# Nanobody changes against an Alicyclobacillus winged helix-turn-helix transcriptional regulator

Target regulator: MMAAKQTALSERQLDVLNCIKEHVQANGYPPTTREIGEILNMKSTSTVHQHLGRLRDKGYVDWIDGAPRTLRIVK

Starting nanobody, numbered sequentially along the chain: QVQLQESGGGLVQPGGSLRLSCAASGSGATILAMGWYRQAPGKQREQVATITFSGSTNYADSVKGRFTISRDNAKNTVYLQMNSLKPEDTAVYYCNAKWVERGEPLQDSWGQGTQVTVSS

Predicted complex (target, then binder):
């Protein structure tokens, strides 16, 4: 079994991860990148996407490119 | 649907303080974030401070170090403590909530606004 990546999250990466968890808990499905940006009041969708990429590299999240609402928490 | 009730605005001298409150109500909804926005005459509405359910905050650069947003989750209420007020802070302050109901996209609710006037 391949070991999951475990590196420290930045404050903003943790904010994004918590936002995903809270939205799924509240609504039963994941937020879009735009919704994450609106909830966290981030300047742009590309900033959100950058944080999501870092979270994916660290093994916290996964998604299917081009498919809306496929973001999921892996661990 | 989430409904918002603001209070705490008023007239204050430069250097003074005010505390705004915003209470949220509504059944069936889960509030994910709340915050304060402001609009001065002839200007666009701008973000002042936001706070998520987990406590993540975001502040406009112009208010960092002077304003503090906080949340009482038990009461679904947010507060904006405004210290060292300047004439440039004069605006109508609006409470905002970002919320969901199961099966629906992210929704916004806005308060009616409360006037803050900083004048010498």
């Amino acid at each position: 079994m391949m070991a999951a990546k475990q590196t420290a999250l930045s404050e903003r990466q943790l904010d994004v991860l918590n936002c995903i968890k809270e939205h799924v808990q509240a609504n039963g499905y994941p937020p879009t990148t735009r919704e994450i940006g609106e909830i966290l009041n981030m300047k742009s969708t590309s900033t959100v996407h950058q944080h999501l990429g870092r979270l994916r590299d660290k093994g916290y999240v996964d998604w299917i490119d081009g498919a809306p609402r496929t973001l999921r928490i892996v661990k | 649907q989430v409904q918002l009730q603001e209070s705490g605005g008023g007239l204050v001298q430069p250097g003074g303080s005010l505390r705004l409150s915003c209470a949220a109500s509504g059944s069936g909804a889960t509030i994910l974030a709340m915050g304060w926005y402001r609009q001065a005459p002839g200007k666009q509405r701008e973000q002042v401070a936001t706070i998520t359910f987990s406590g993540s905050t975001n502040y406009a650069d112009s208010v960092k170090g002077r304003f503090t947003i906080s949340r009482d989750n038990a009461k679904n209420t947010v507060y904006l403590q405004m210290n060292s007020l300047k004439p440039e802070d004069t605006a109508v302050y609006y409470c905002n909530a970002k919320w969901v109901e199961r099966g629906e996209p992210l929704q916004d609710s806005w308060g009616q606004g409360t006037q803050v006037t900083v004048s010498s």

All structures here are modeled complexes of target and binder, and all binding outcomes are predicted from them rather than measured.

## CDR2 and the neighboring loops

Is the Thr52Arg, Val100Leu, Glu101Asp mutant a stronger binder than the current lead, the starting nanobody?

Prediction: No, far weaker, so the lead stays. In CDR2, Thr52 only grazes target Ile39 and Leu40. In CDR3, Val100 rests against target Ala26 and Asn27, and Glu101 brushes Asn27. The mutant has no reliable placement on the target, so the loss cannot be traced to one change.

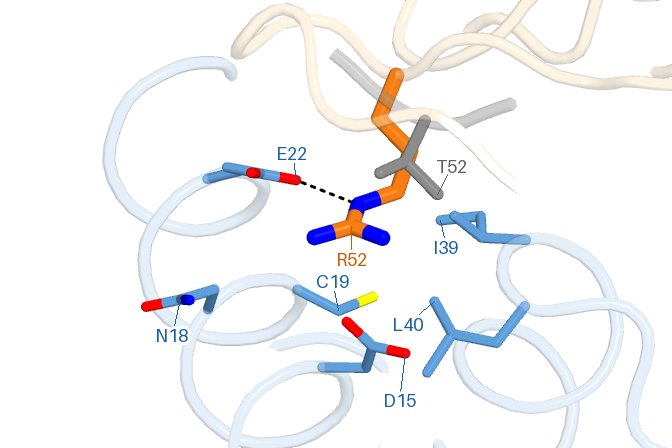
Thr52Arg near target Asp15, Glu22, Ile39 and Leu40, with the old side chain gray, the new one orange and target residues blue. Only one of the repeated predictions is pictured each time, with dashes for its possible hydrogen bonds; some don't hold up in repeat predictions, and the text doesn't count them.

Does combining Thr52Leu with Gly103Glu weaken or strengthen binding?

Prediction: It weakens binding greatly, and the pair is set aside. Leucine offers more nonpolar surface near target Ile39 and Leu40, while glutamate adds charge where the CDR3 residue Gly103 hydrogen-bonds through its backbone to target Asn27. The modeled complex is too uncertain to separate their effects.

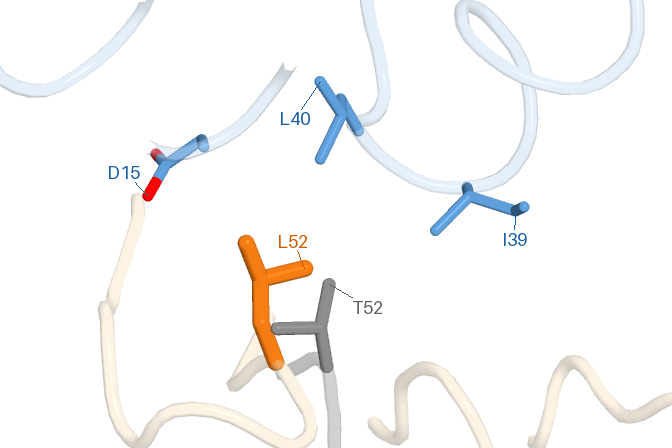
Thr52Leu beside target Asp15, Ile39 and Leu40.

Would you expect Thr57Tyr to make a better or a worse binder?

Prediction: Neither; it stays comparable, and the lead keeps threonine. The backbone of Thr57 in CDR2 hydrogen-bonds to target Arg12, whereas Tyr57 only skims target Glu11 and Arg12. That bond therefore seems dispensable, and the large ring finds little to lean on.

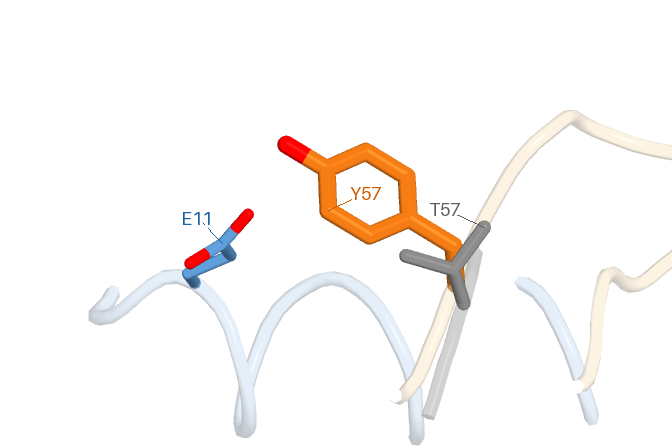
Thr57Tyr near target Glu11.

Is the Leu32Gly, Phe53Tyr mutant a stronger binder?

Prediction: No, much weaker, with no dependable binding position. Leu32 in CDR1 lies against target Glu22 and Ile39, and Phe53 in CDR2 also leans on Glu22. Glycine removes an entire nonpolar side chain while tyrosine adds only a hydroxyl, so lost packing is a plausible cause, though neither change is tested alone.

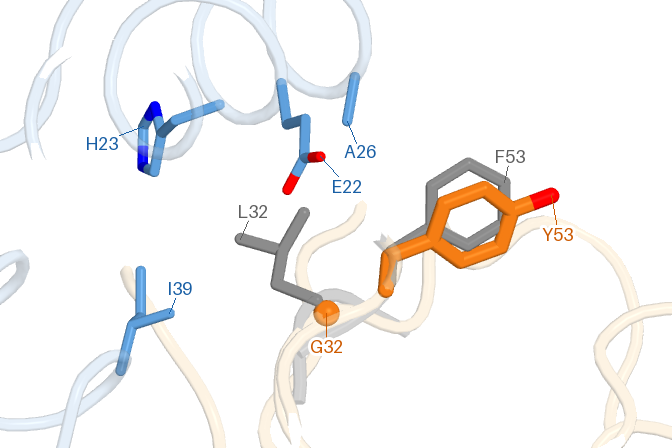
Leu32Gly and Phe53Tyr, placed in the lead's pose, with target Glu22, His23, Ala26 and Ile39.

## The contacts around target Asp15, Glu22 and Asn27

Does Val100Pro weaken or strengthen binding?

Prediction: It weakens binding, so valine stays. Val100 touches both target Ala26 and Asn27, but Pro100 keeps only Asn27. Further along CDR3, the backbone hydrogen bonds from Gly103 to target Asn27 and from Glu104 to target Asn27 and Tyr29 disappear. Proline restricts the backbone and probably pulls the loop out of its bonding shape.

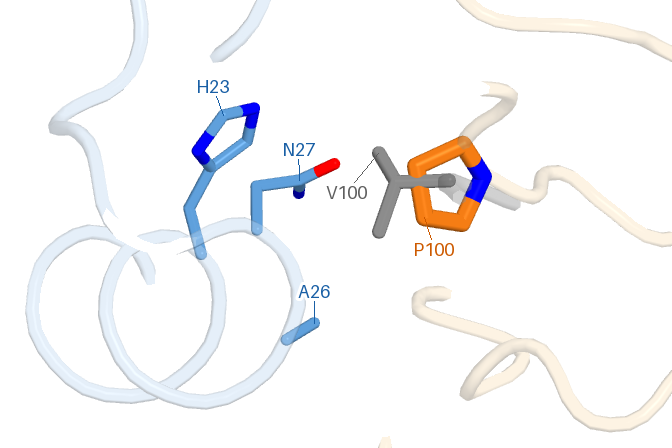
Val100Pro beside target His23, Ala26 and Asn27.

Do Ser56Arg and Arg102Gln together make a better or a worse binder?

Prediction: A far worse binder, which is not kept. Ser56 in CDR2 sits against target Asp15 and hydrogen-bonds to it, while Arg102 in CDR3 lies on target Asn27. Arginine could in principle pair with aspartate, but it may be too long for a spot that suits serine. No trustworthy complex emerges to check that idea.

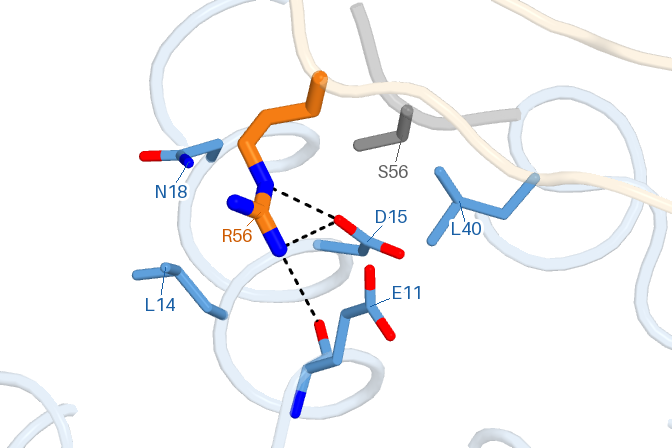
Ser56Arg among target Glu11, Leu14, Asp15, Asn18 and Leu40.

Is the Ser54Glu, Lys98Ile, Arg102Ser mutant a stronger binder?

Prediction: No, far weaker, and its placement is unresolved. In the lead, Ser54 in CDR2 hydrogen-bonds to target Glu22 through both backbone and side chain. In CDR3, Lys98 lies against target Glu38 and Arg102 against target Asn27. The mutant adds a negative charge and removes two positive ones, which may collectively suit this acidic surface poorly.

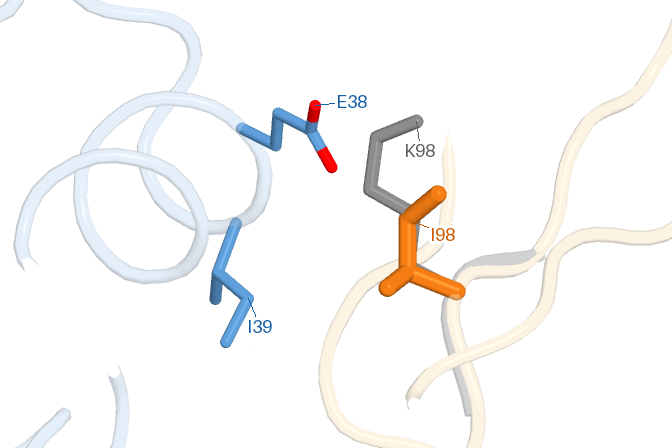
Lys98Ile, placed in the lead's pose, beside target Glu38 and Ile39.

Does pairing Ser54Val with Val100Tyr weaken or strengthen binding?

Prediction: It weakens binding sharply, and the lead stands. Valine lacks the hydroxyl that Ser54 offers target Glu22, and tyrosine puts a large ring where Val100 meets target Ala26 and Asn27. Either could matter, but the model cannot seat this mutant with confidence.

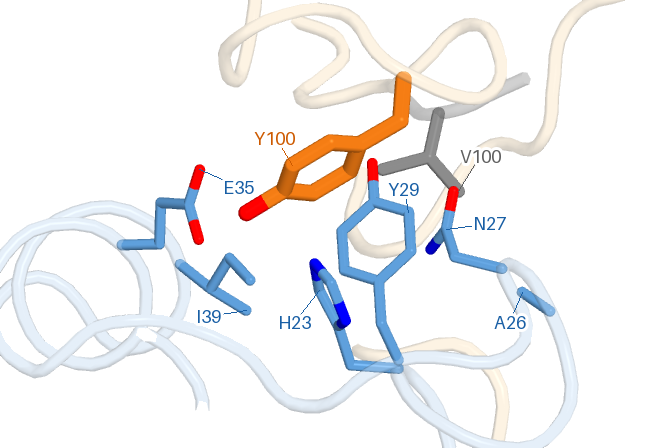
Val100Tyr with target His23, Ala26, Asn27, Tyr29, Glu35 and Ile39.

How about Ser54Ala, Gly103Tyr and Leu106Thr: a better or a worse binder?

Prediction: A much worse binder, with no credible docked structure. Leu106 in CDR3 spans target Glu35, Glu38 and Ile39, a patch that the shorter, more polar threonine would probably cover less well. The mutant also removes the Ser54 hydroxyl near target Glu22 and adds bulk at Gly103 beside target Asn27, so the cause stays open.

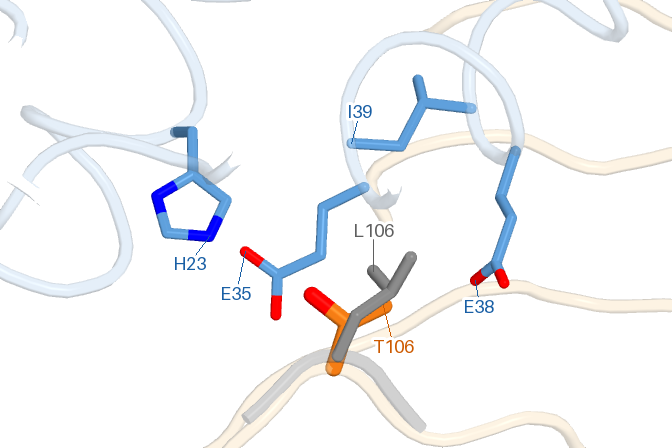
Leu106Thr, placed in the lead's pose, with target His23, Glu35, Glu38 and Ile39.

Is the Arg102Asn mutant a stronger binder?

Prediction: No, it binds about as well, and arginine is retained. Arg102 lies along target Asn27, which the shorter Asn102 hardly reaches, but the binder's Gly103 gains a backbone hydrogen bond to target Tyr29. These shifts may offset each other, and a positive charge seems unnecessary at this position.

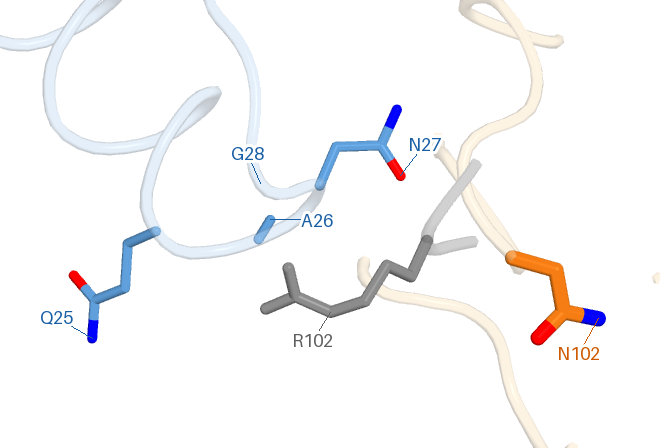
Arg102Asn near target Gln25, Ala26, Asn27 and Gly28.

Does Ser54Leu with Gly103Gln weaken or strengthen binding?

Prediction: It weakens binding greatly, leaving no convincing arrangement of the complex. Both changes enlarge small residues that hydrogen-bond to the target, Ser54 to Glu22 and Gly103 to Asn27. Each mutant so far that replaces Ser54 has a much poorer prediction, but each carries other changes, so serine is not shown to be essential.

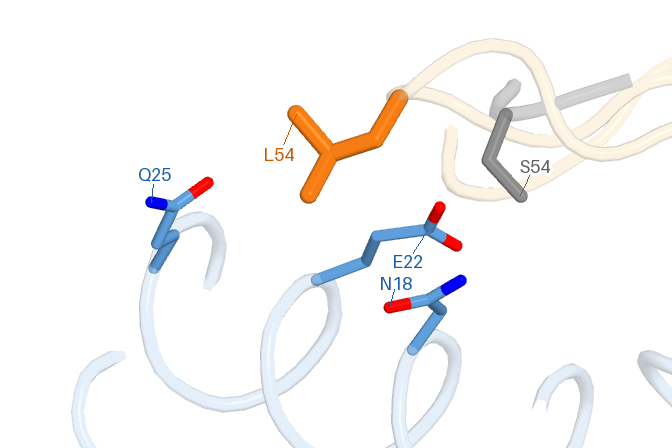
Ser54Leu beside target Asn18, Glu22 and Gln25.

## CDR3 and its surroundings

Would Thr30Arg with Leu106Lys give a better or a worse binder?

Prediction: A worse binder, so neither change is kept. Thr30 in CDR1 touches target Ala26, and Leu106 covers target Glu35, Glu38 and Ile39. Lysine might seem a natural partner for those glutamates, but leucine's branched, nonpolar shape may matter more. This remains a guess, since the mutant's position is uncertain and two residues change.

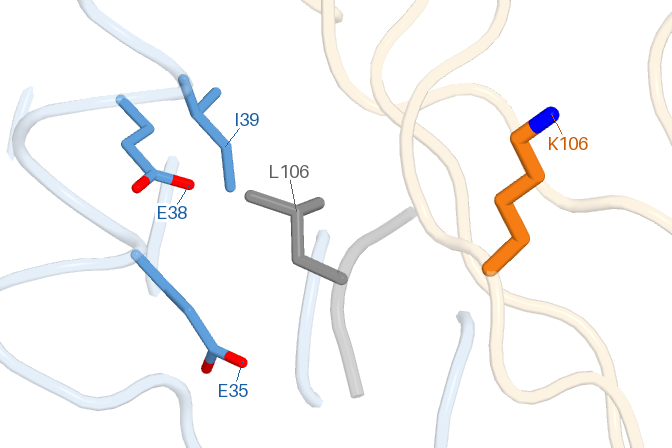
Leu106Lys, placed in the lead's pose, near target Glu35, Glu38 and Ile39.

Is the Glu101Val mutant a stronger binder?

Prediction: Yes, stronger, and it becomes the current lead. Both Glu101 and Val101 only brush target Asn27, so direct contact does not explain the gain. Elsewhere, the binder's Asp108 no longer sits close to the like-charged target Glu38. Less repulsion from the acidic surface, or a subtly different loop shape, may be responsible.

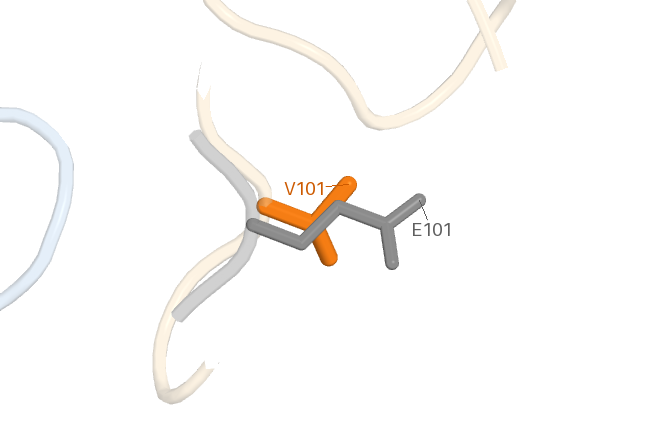
Glu101Val, with no target residue close enough to be drawn.

Do Ala33Ile, Phe53Arg and Val100Thr together weaken or strengthen binding?

Prediction: They weaken it greatly, and the Val101 lead remains. Ala33 in CDR1 touches target Ile39, where isoleucine would need more room. Arginine replaces the ring lying on target Glu22, and threonine makes the contact with target Ala26 and Asn27 more polar. Without a reliable complex, none can be singled out.

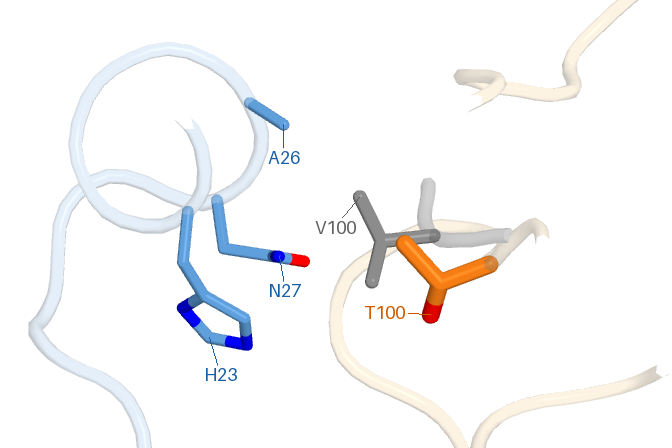
Val100Thr beside target His23, Ala26 and Asn27.

Does Gly103Glu by itself make a better or a worse binder?

Prediction: A worse binder, and the lead keeps glycine. Glu103 preserves the backbone hydrogen bond to target Asn27 and adds a backbone-to-backbone bond with the same residue, so the contacts do not explain the decline. One possibility is that this stretch of CDR3 benefits from having a flexible glycine.

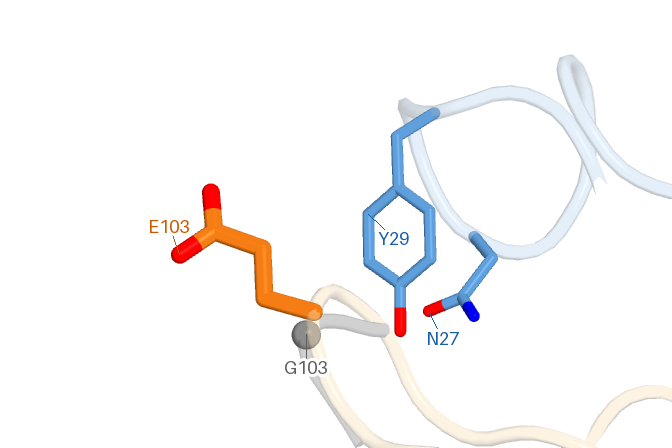
Gly103Glu beside target Asn27 and Tyr29.

Is the Thr57Asn, Gly103Arg mutant a stronger binder?

Prediction: No, weaker, so it is dropped. Asn57 barely reaches target Arg12, giving up the backbone bond that Thr57 makes. Arg103 forms the same bonds to target Asn27 as Glu103. Since losing the Arg12 bond is tolerated in Thr57Tyr, the decline may reflect the loss of glycine, whichever charge replaces it, although this pair cannot prove that.

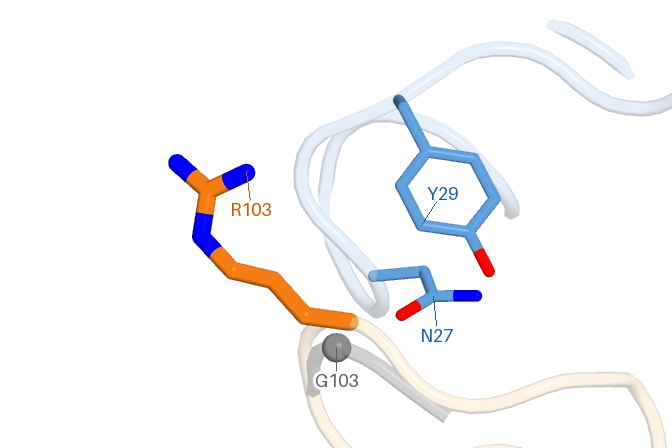
Gly103Arg beside target Asn27 and Tyr29.

Do Lys98Asn, Val101Trp and Glu104Gln weaken or strengthen binding?

Prediction: They weaken it substantially, and the lead is unchanged. Asparagine removes the reach and charge of Lys98 at target Glu38, and tryptophan adds bulk where Val101 skims target Asn27. Glutamine could in principle keep the backbone bonds of Glu104 to target Asn27 and Tyr29, but the modeled placement is too doubtful to tell.

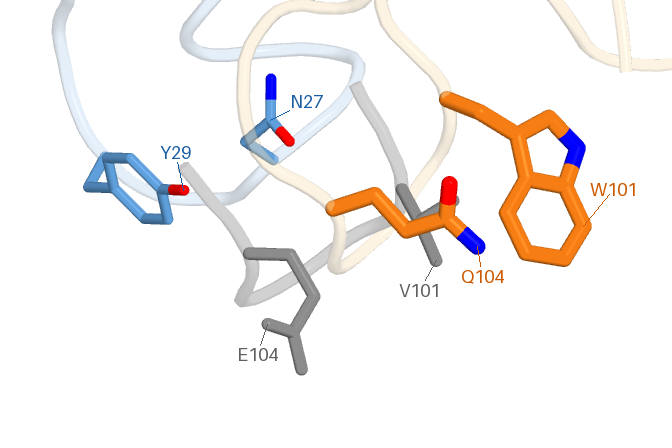
Glu104Gln and Val101Trp near target Asn27 and Tyr29.

## The target's helices and its Asn27 loop

Would you judge the Thr52Leu, Phe53Arg mutant a better or a worse binder?

Prediction: A better binder, and both changes join Val101 in the current lead. Where Thr52 only grazes target Ile39 and Leu40, Leu52 packs against target Asp15 and Leu40. Arg53 rests on target Glu22 as phenylalanine does, now with a complementary charge. The binder's Lys98 also reaches target Ile39.

Some contacts go: Ala33 leaves target Ile39, Thr50 leaves target Asn41, and the Ser54 side chain loses its bond to target Glu22. Fuller packing and better charge matching plausibly outweigh these losses, though the credit cannot be divided. Both changes appear earlier in mutants with far poorer predictions, so a combination's result need not apply to each member.

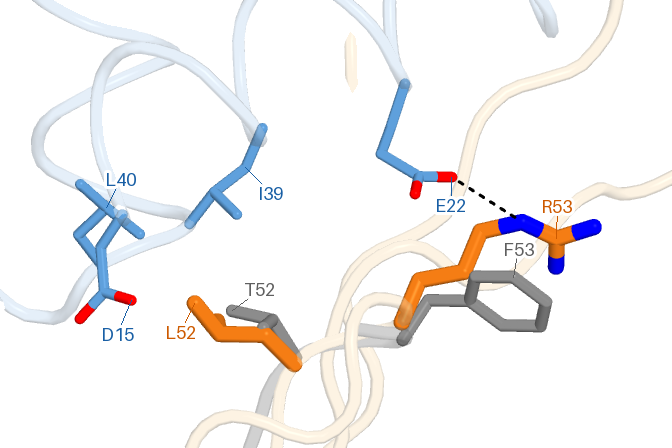
Thr52Leu and Phe53Arg with target Asp15, Glu22, Ile39 and Leu40.

Is the Gly103Glu, Glu104Gly, Gln107Gly mutant a stronger binder?

Prediction: Yes, stronger, and all three changes are carried forward. Glu103 bonds backbone to backbone with target Asn27 and packs against target Tyr29. Gly104 keeps a backbone bond to Asn27 but loses the one Glu104 makes to Tyr29. Position 107, also in CDR3, has no lasting target contact before or after. The binder's Val101 gains a backbone bond to Asn27 and Ala33 returns to target Ile39, while Arg102 stops packing on Asn27.

Gly103Glu alone is predicted to hurt the earlier lead. Here glycine and glutamate trade places, which may preserve flexibility and avoid adjacent negative charges. Gln107Gly and the altered CDR2 could also contribute.

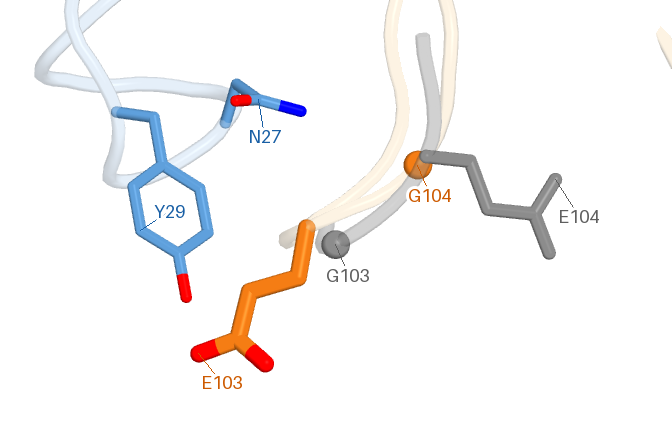
Gly103Glu and Glu104Gly beside target Asn27 and Tyr29.

## The whole interface

The best design overall carries Thr52Leu, Phe53Arg, Glu101Val, Gly103Glu, Glu104Gly and Gln107Gly. It is predicted to bind far better than the starting nanobody, with a confidently modeled interface.

Final nanobody: QVQLQESGGGLVQPGGSLRLSCAASGSGATILAMGWYRQAPGKQREQVATILRSGSTNYADSVKGRFTISRDNAKNTVYLQMNSLKPEDTAVYYCNAKWVVREGPLGDSWGQGTQVTVSS

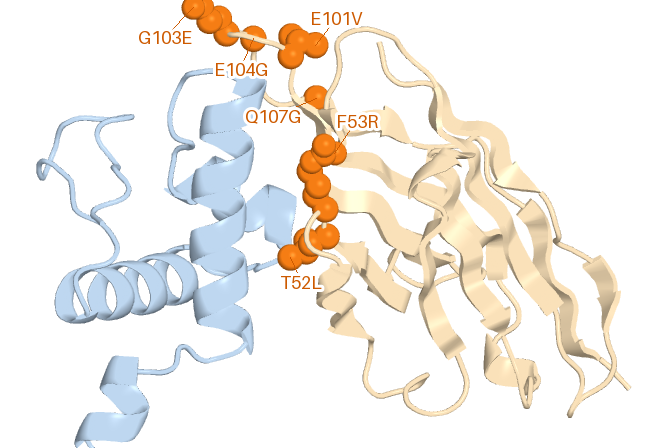
The final complex, with the target pale blue, the binder pale orange and side chains that differ from the start as orange spheres.

The predictions favor nonpolar side chains over the target's helices. The binder's Leu32, Ala33 and Leu106 gather around target Ile39, Leu52 lies on target Asp15 and Leu40, and Val100 and Thr30 meet target Ala26. Around them, the favored design has positive or polar partners for the target's acids: Arg53 at Glu22, Lys98 at Glu38 and a small Ser56 hydrogen-bonding to Asp15. Framework Gln47 bonds to target Asn41, with the binder's Tyr37 packed alongside. Most of these preferences rest on modeled contacts and combined changes.

At target Asn27, the predictions favor a CDR3 shaped to offer backbone hydrogen bonds from positions 101, 103 and 104, with Glu103 against target Tyr29 and Arg102 bonding to the backbone of target Gln25. Valine is preferred to glutamate at binder position 101, while positions 57 and 102 each tolerate a quite different side chain. The predictions argue against proline at 100 and against replacing Gly103 without supplying another glycine nearby. More tentatively, they discourage stripping away Leu32, Leu106 or the positive charge of Lys98.